# Minibinder substitutions against Immunity protein 10

The target is Immunity protein 10 of a polymorphic toxin system from Gallaecimonas pentaromativorans.

Target sequence: MVGIKDFKIEKKADAGRVRVECSYTSEMLGQKIKHQITVSEVMFNKGFSLIGDMLDKHTGAFDFIEDGVEFLVDYGGPDYQPVVNILVVKGEEVASLAIPEDECRAFLATLNL

Starting minibinder: SREYERVLKLMEEAMETNAPAGIMKGLIIQAVEVQAQLDPMIGKLFDGVNLNDFSKDQLKQIIDYLMNLLRIMIRYFERKAAQQ

Here is the predicted structure of the unmutated complex.
């Protein structure tokens, strides 16, 4: 992901599930972009705990399935802009997030996982 | 999923060999096209984007991003294949 301004990430309750919303301005496109995923509380807690472990070890990728929903994560990109990429798949429906490492660490610090 | 793997290999080779910008632009177009089949938001992200506006270094940053997404998508297809 090339050049990001005004990045925001929020966790919101959504009818017994968890919605994670990201917004930012992409310098590549000159556009404001908004991404979101919505997952069960169990998947949120497990997925973001594993992201935390992944960031502490400076390595990885992981995935798991919970109630037919797939949560896939890759931490990578070039050293100058590491990004946590999240893909959530439920049947044919796909949602994704891309979270810069520093923003992901800050977001995790606000959570009680 | 073989199509995703072929594009990933081509992109890895282009990055390793520091391929010309024209090669990199073509690979970006291919990667967006195949990835949009699974995640249409990737197609929307690049809709209206003119790759001729980017320096070679910027094209490399785009390729790095798309390669990371291809790896996730390949794992998704491998997981689905294992469930059958």
């Amino acid at each position: 992901m090339v050049g990001i301004k005004d990045f925001k990430i929020e966790k919101k309750a959504d009818a017994g599930r968890v919605r994670v919303e990201c917004s930012y301005t992409s310098e590549m496109l000159g556009q404001k972009i908004k991404h979101q995923i919505t997952v069960s509380e169990v998947m949120f807690n497990k997925g973001f705990s594993l992201i935390g472990d992944m960031l502490d070890k400076h390595t990885g990728a992981f995935d798991f399935i919970e109630d037919g929903v797939e949560f896939l994560v890759d931490y990578g990109g070039p050293d100058y802009q590491p990004v946590v990429n999240i893909l959530v798949v439920k049947g044919e429906e796909v949602a994704s997030l891309a979270i810069p490492e520093d923003e992901c660490r800050a977001f995790l610090a606000t959570l009680n996982l | 999923s073989r199509e995703y793997e072929r594009v990933l290999k081509l992109m890895e080779e282009a990055m390793e060999t520091n391929a010309p910008a024209g090669i990199m632009k073509g690979l970006i177009i291919q990667a967006v096209e195949v990835q949009a089949q699974l995640d249409p938001m990737i197609g929307k992200l690049f809709d209206g984007v003119n790759l001729n506006d980017f320096s070679k270094d910027q094209l490399k940053q785009i390729i790095d991003y798309l390669m990371n997404l291809l790896r996730i998508m390949i794992r998704y297809f491998e997981r689905k294949a294992a469930q059958q």

All structures and outcomes here are computed predictions, with nothing measured in a lab.

## D39T

What does D39T do in a binder loop?

Prediction: Computed binding goes down. D39 touches target V94 and hydrogen-bonds to S96, whereas the mutant cannot be placed reliably. Threonine may be a poor stand-in for the carboxylate in that bond.

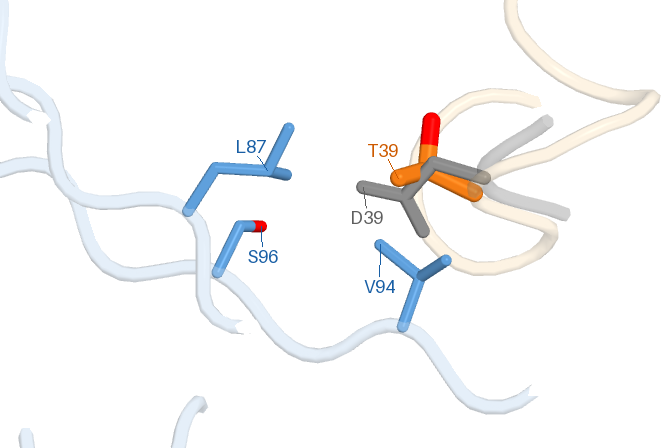
D39T near target V94 and S96, with the old side chain gray, the new one orange and target residues blue. The close-ups each come from a single predicted structure, whose polar contacts are dashed; the text counts only contacts that most of the models share.

## V49Y

How does another loop substitution, V49Y, fare?

Prediction: It comes out behind. V49 rests against target L29, and with tyrosine the binding position becomes uncertain. The ring may be too bulky here.

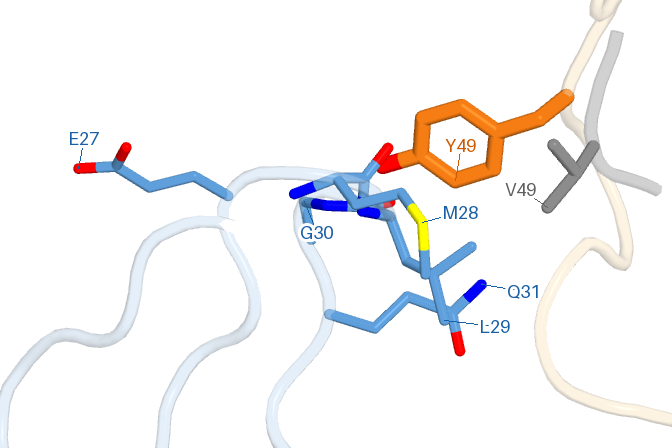
V49Y, laid onto the earlier design's pose, near target M28, L29 and Q31.

## I72V

Does I72V matter in helix 4?

Prediction: Computed binding holds about level, so the starting design stays. Valine keeps isoleucine's contacts with target L72 and D74 but no longer reaches N85 or L87, which appears tolerable.

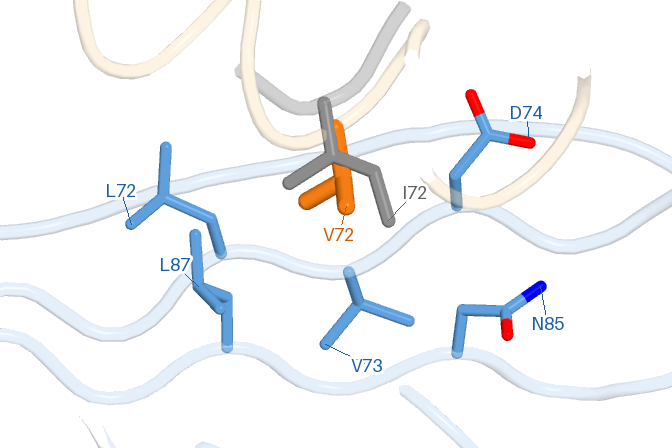
I72V with target L72, D74, N85 and L87.

## F46R

What follows from F46R in helix 3?

Prediction: Computed binding drops. Neither side chain consistently touches the target, but binder D39, L45 and Q61 lose contact with target V94, I33 and Y80, respectively. Replacing a hydrophobic ring with a charge may unsettle the binder's own packing.

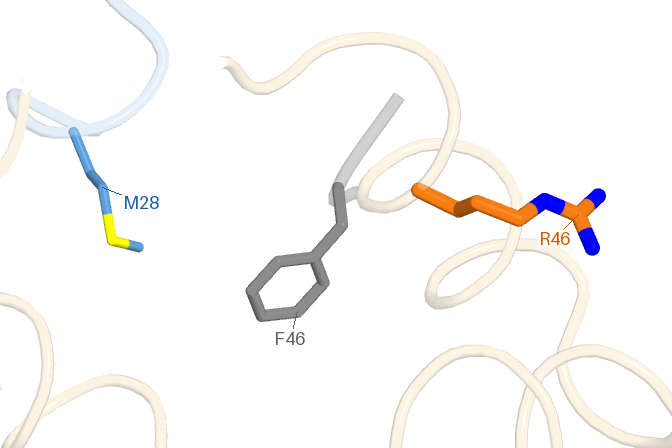
F46R near target M28.

## K80H

What about K80H, late in helix 4?

Prediction: The mutant roughly ties and is not kept. Lysine's salt bridge to target E70 becomes a hydrogen bond and close packing from histidine, apparently a fair exchange.

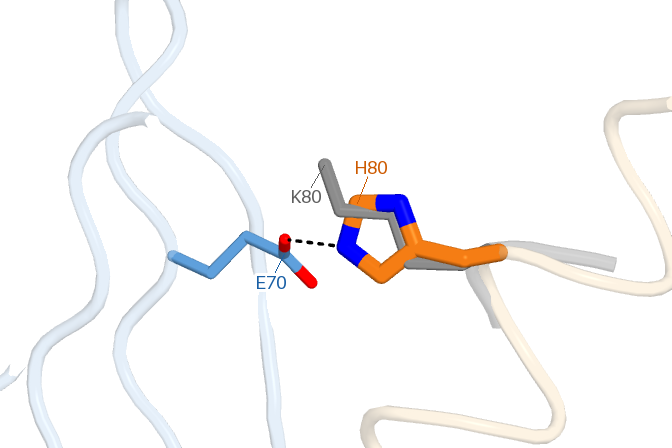
K80H beside target E70.

## Y76Q

How does helix 4 take Y76Q?

Prediction: The mutant falls behind. Tyrosine lies against target E70 and V89. Glutamine hydrogen-bonds to E70 and touches L72 and V89, but binder R79 loses its E70 salt bridge. A broad ring may suit this partly hydrophobic surface better.

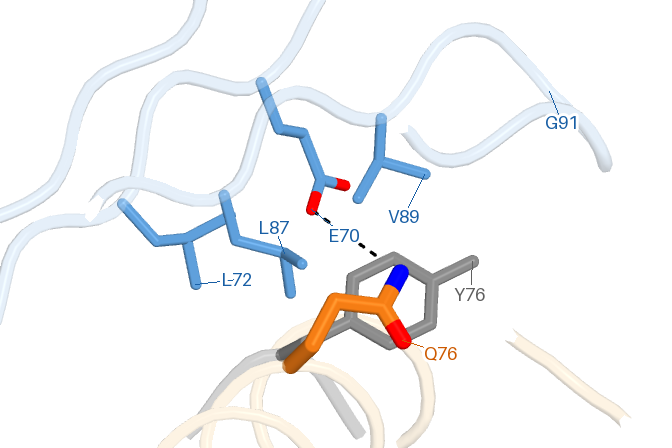
Y76Q with target E70, L72 and V89.

## L38K

What happens with L38K in helix 2?

Prediction: Computed binding goes up, making this the running best. Lysine retains leucine's contact with target V94, adds a salt bridge to E92 and forms a backbone-to-backbone hydrogen bond with V94. Its long stem and charged tip plausibly suit these hydrophobic and acidic neighbours. Elsewhere, binder Q61 gains a hydrogen bond to target Y80, while R75 loses its salt bridge to target D74.

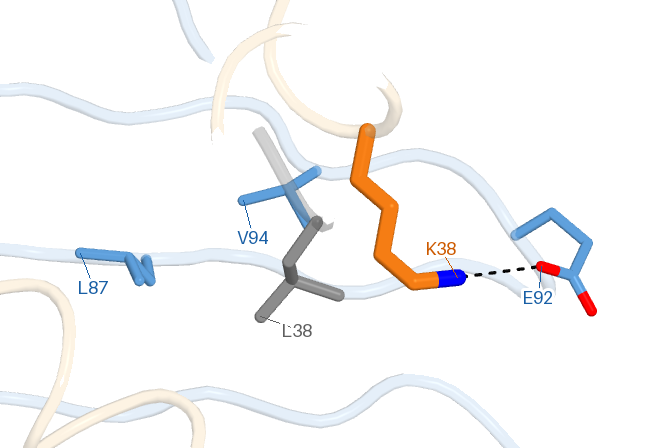
L38K with target E92 and V94.

## R75E

What does the charge reversal R75E do in helix 4?

Prediction: Computed binding goes down sharply. Arginine forms a salt bridge with target D63 and hydrogen-bonds to the backbone of F62 and V73. With glutamate, no dependable complex emerges, probably because it cannot donate those bonds and repels D63.

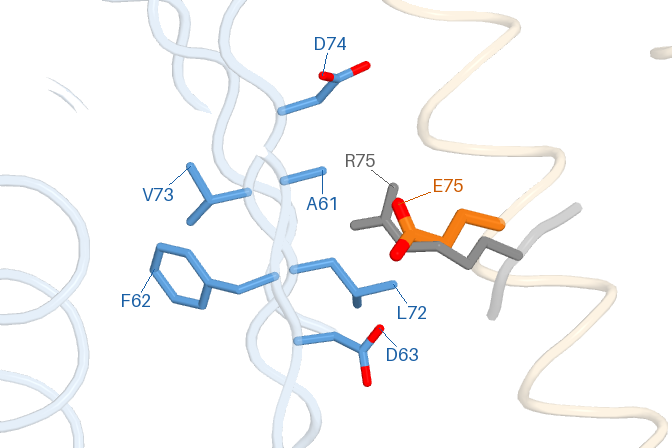
R75E with target F62, D63, V73 and D74.

## L45I and L59I

How do L45I in helix 3 and L59I in helix 4 fare together?

Prediction: The pair comes out behind. L45 touches target L29 and I33, but isoleucine keeps only I33, and binder F46 also loses a contact with L29. Position 59 has no lasting target contact either way. Poorer coverage of L29 may matter, though neither substitution is tested alone.

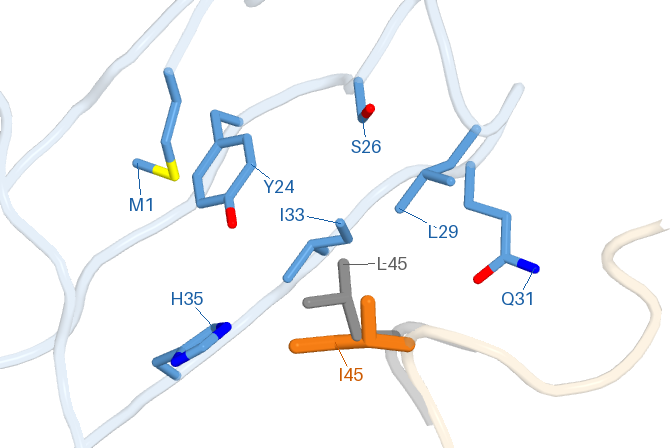
L45I with target L29, Q31 and I33.

## F46Y

What does one added hydroxyl, F46Y, do in helix 3?

Prediction: Computed binding declines. Both rings touch target L29, but binder K38 stops packing against target V94 and V49 leaves target Q31. As with arginine, added polarity may be unwelcome, although the local contact doesn't explain the drop.

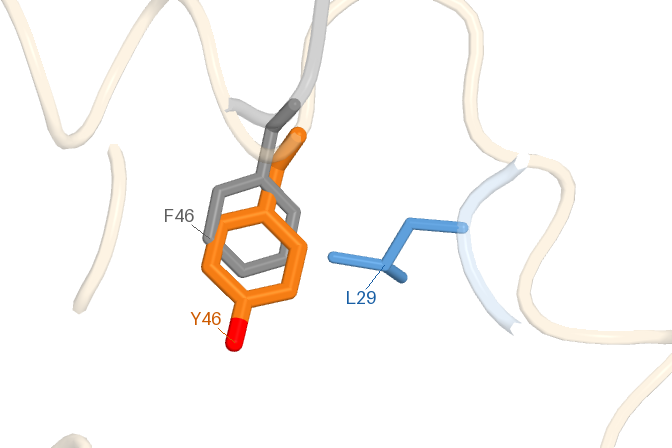
F46Y beside target L29.

## Y76F and Q83R

What comes of pairing Y76F with Q83R in helix 4?

Prediction: This mutant lands far behind. Phenylalanine keeps tyrosine's contacts with target E70, L72 and V89. Where Q83 grazes target I65 and E70, arginine leans on I65 and forms a salt bridge with E70. Farther away, binder K38 lets go of target V94. The local contacts don't explain the fall, and neither substitution can be singled out.

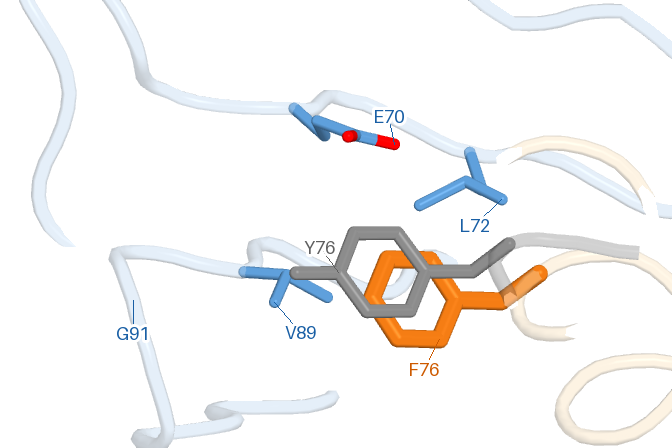
Y76F with target E70, L72 and V89.

## L69M

How does L69M play out in helix 4?

Prediction: Computed binding falls steeply. Leucine sits against target N85, while methionine only brushes N85 and S96. Binder K38 loses its V94 contacts, and Q61 its hydrogen bond to target Y80. Branched leucine may seat the helix better than flexible methionine.

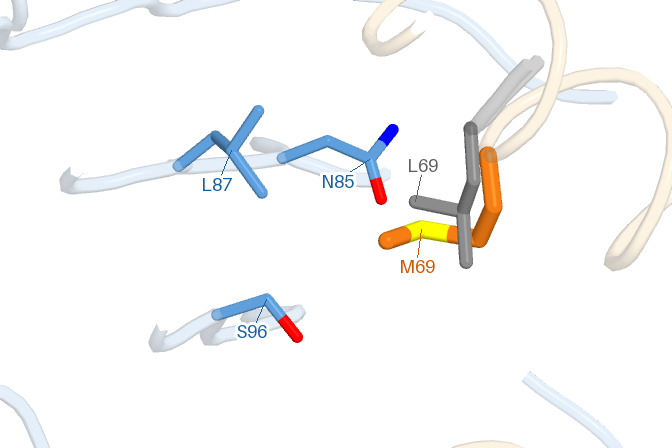
L69M with target N85, L87 and S96.

## K38I

Back in helix 2, what does K38I do?

Prediction: It trails the running best. Isoleucine still touches target V94 but lacks the E92 salt bridge and the backbone bond, and new contacts elsewhere don't compensate. Together with L38K, this suggests that hydrophobic contact alone offers less here.

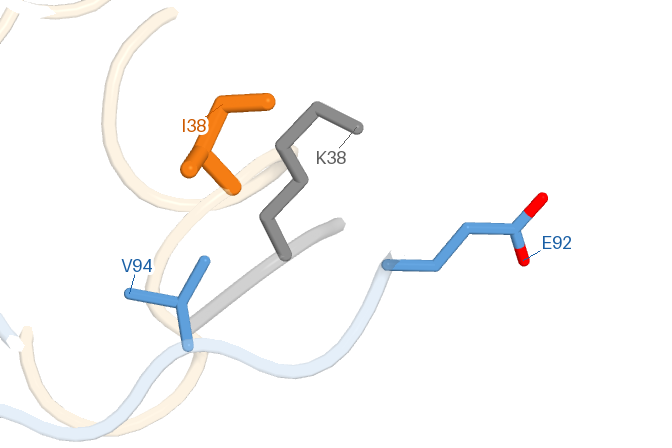
K38I with target E92 and V94.

## Y65L

What is the effect of Y65L in helix 4?

Prediction: Computed binding goes down by a wide margin. Tyrosine touches target M1, while the leucine mutant finds no convincing placement. That contact hardly explains so large a loss, though the ring's size may matter.

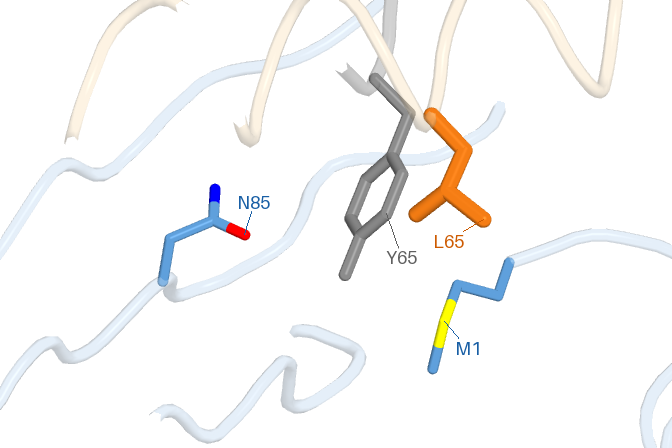
Y65L with target M1 and N85.

## Q61E

How does adding a charge with Q61E affect helix 4?

Prediction: The mutant comes out ahead and becomes the running best. Glutamate keeps glutamine's contact with target V2 and hydrogen bond to Y80, and also nestles against M28 and Y80. A carboxylate may accept that hydrogen bond more strongly than an amide.

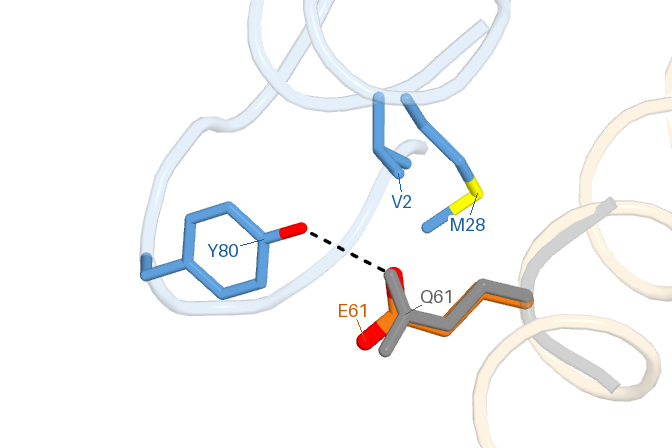
Q61E with target V2, M28 and Y80.

## Q35L and M73H

What do Q35L in helix 2 and M73H in helix 4 do together?

Prediction: Computed binding rises, and both join the running best. Neither residue at position 35 regularly touches the target. Histidine keeps methionine's contact with target L87, gives up V94 and hydrogen-bonds to S96. Binder D39 gains a bond to the S96 backbone and M41 reaches target Y24, while K38 loses E92 and V94. Bonding around S96 may help, but the credit cannot be divided between the substitutions.

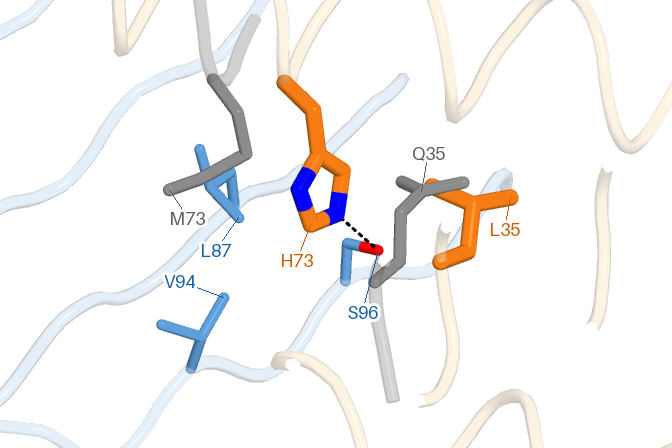
M73H, made together with Q35L, near target L87, V94 and S96.

## Y65R

What does Y65R do in helix 4?

Prediction: It finishes well behind. Tyrosine now touches target V2, I4 and A98 and hydrogen-bonds to the A98 backbone. Arginine instead meets M1, Q81 and V83, hydrogen-bonding to Q81, while binder L45 and F54 lose target L29. With leucine also faring poorly, the position seems to favor tyrosine's ring, its hydroxyl or both.

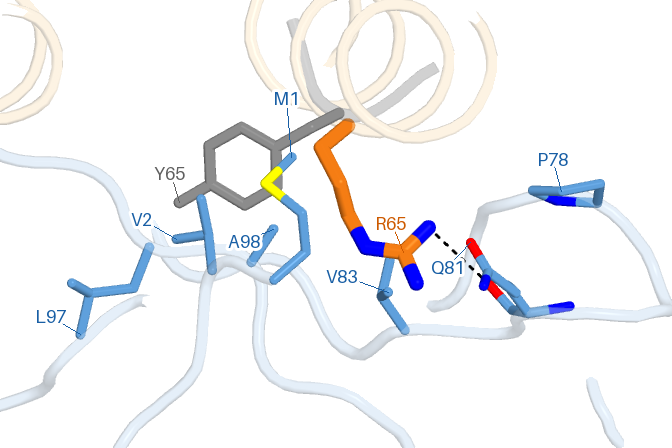
Y65R with target M1, V2, Q81, V83 and A98.

## I72L

Does I72L make a difference in helix 4?

Prediction: Computed binding is about unchanged, and isoleucine stays. Leucine keeps target N85, I86 and L87 but loses L72 and V73, while binder K38 regains its backbone bond to target V94. As with valine, the site seems tolerant of aliphatic shape.

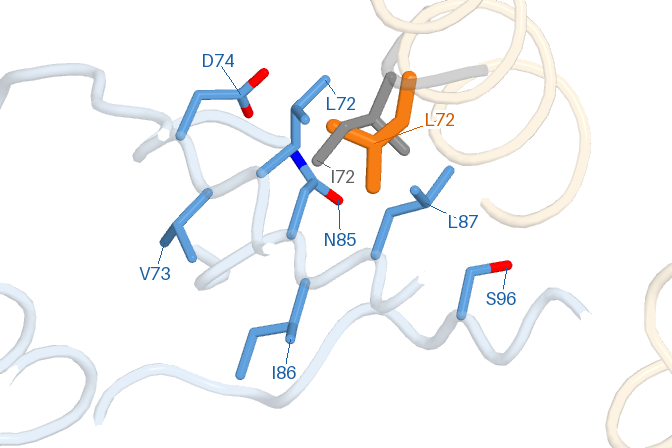
I72L with target L72, V73, N85, I86 and L87.

## The resulting design

The best design carries Q35L, L38K, Q61E and M73H. It comes out far ahead of the start in the prediction, with a confidently modelled interface.

Final sequence: SREYERVLKLMEEAMETNAPAGIMKGLIIQAVEVLAQKDPMIGKLFDGVNLNDFSKDQLKEIIDYLMNLLRIHIRYFERKAAQQ

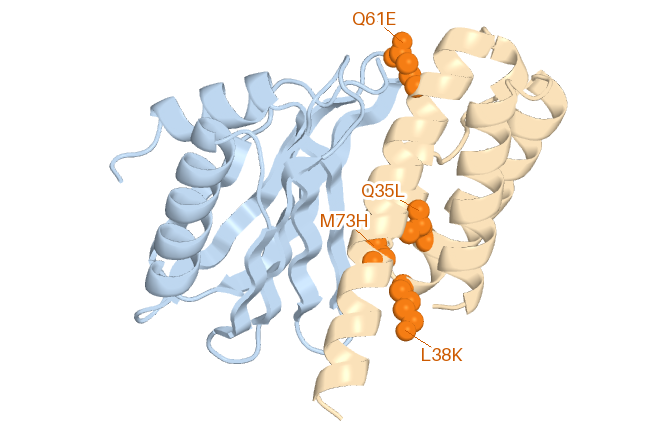
The final complex, with the target pale blue, the binder pale orange and side chains that differ from the start as orange spheres.

## What this target wants

The predictions favor an interface carried largely by binder helix 4. R75 supplies a positive, hydrogen-bonding side chain for target D63, D74 and the nearby backbone. Y65 provides an aromatic ring against target V2, I4 and A98, and Y76 another against L72, L87 and V89. Leucine is preferred over methionine at 69, and glutamate over glutamine at 61, near target Y80. Position 72 accepts valine, leucine or isoleucine, and position 80 lysine or histidine.

Target S96 takes hydrogen bonds from binder D39 and H73, though H73 is only tested alongside L35. Hydrophobic binder L45, F46, V49 and F54 cover target L29. Lysine is favored at binder position 38, although its contacts do not persist in the final model.

The predictions argue most strongly against reversing the charge at 75, replacing Y65 with leucine or arginine, methionine at 69, and combining Y76F with Q83R. They also disfavor threonine at 39, added polarity at 46, tyrosine at 49, glutamine at 76, and pairing L45I with L59I.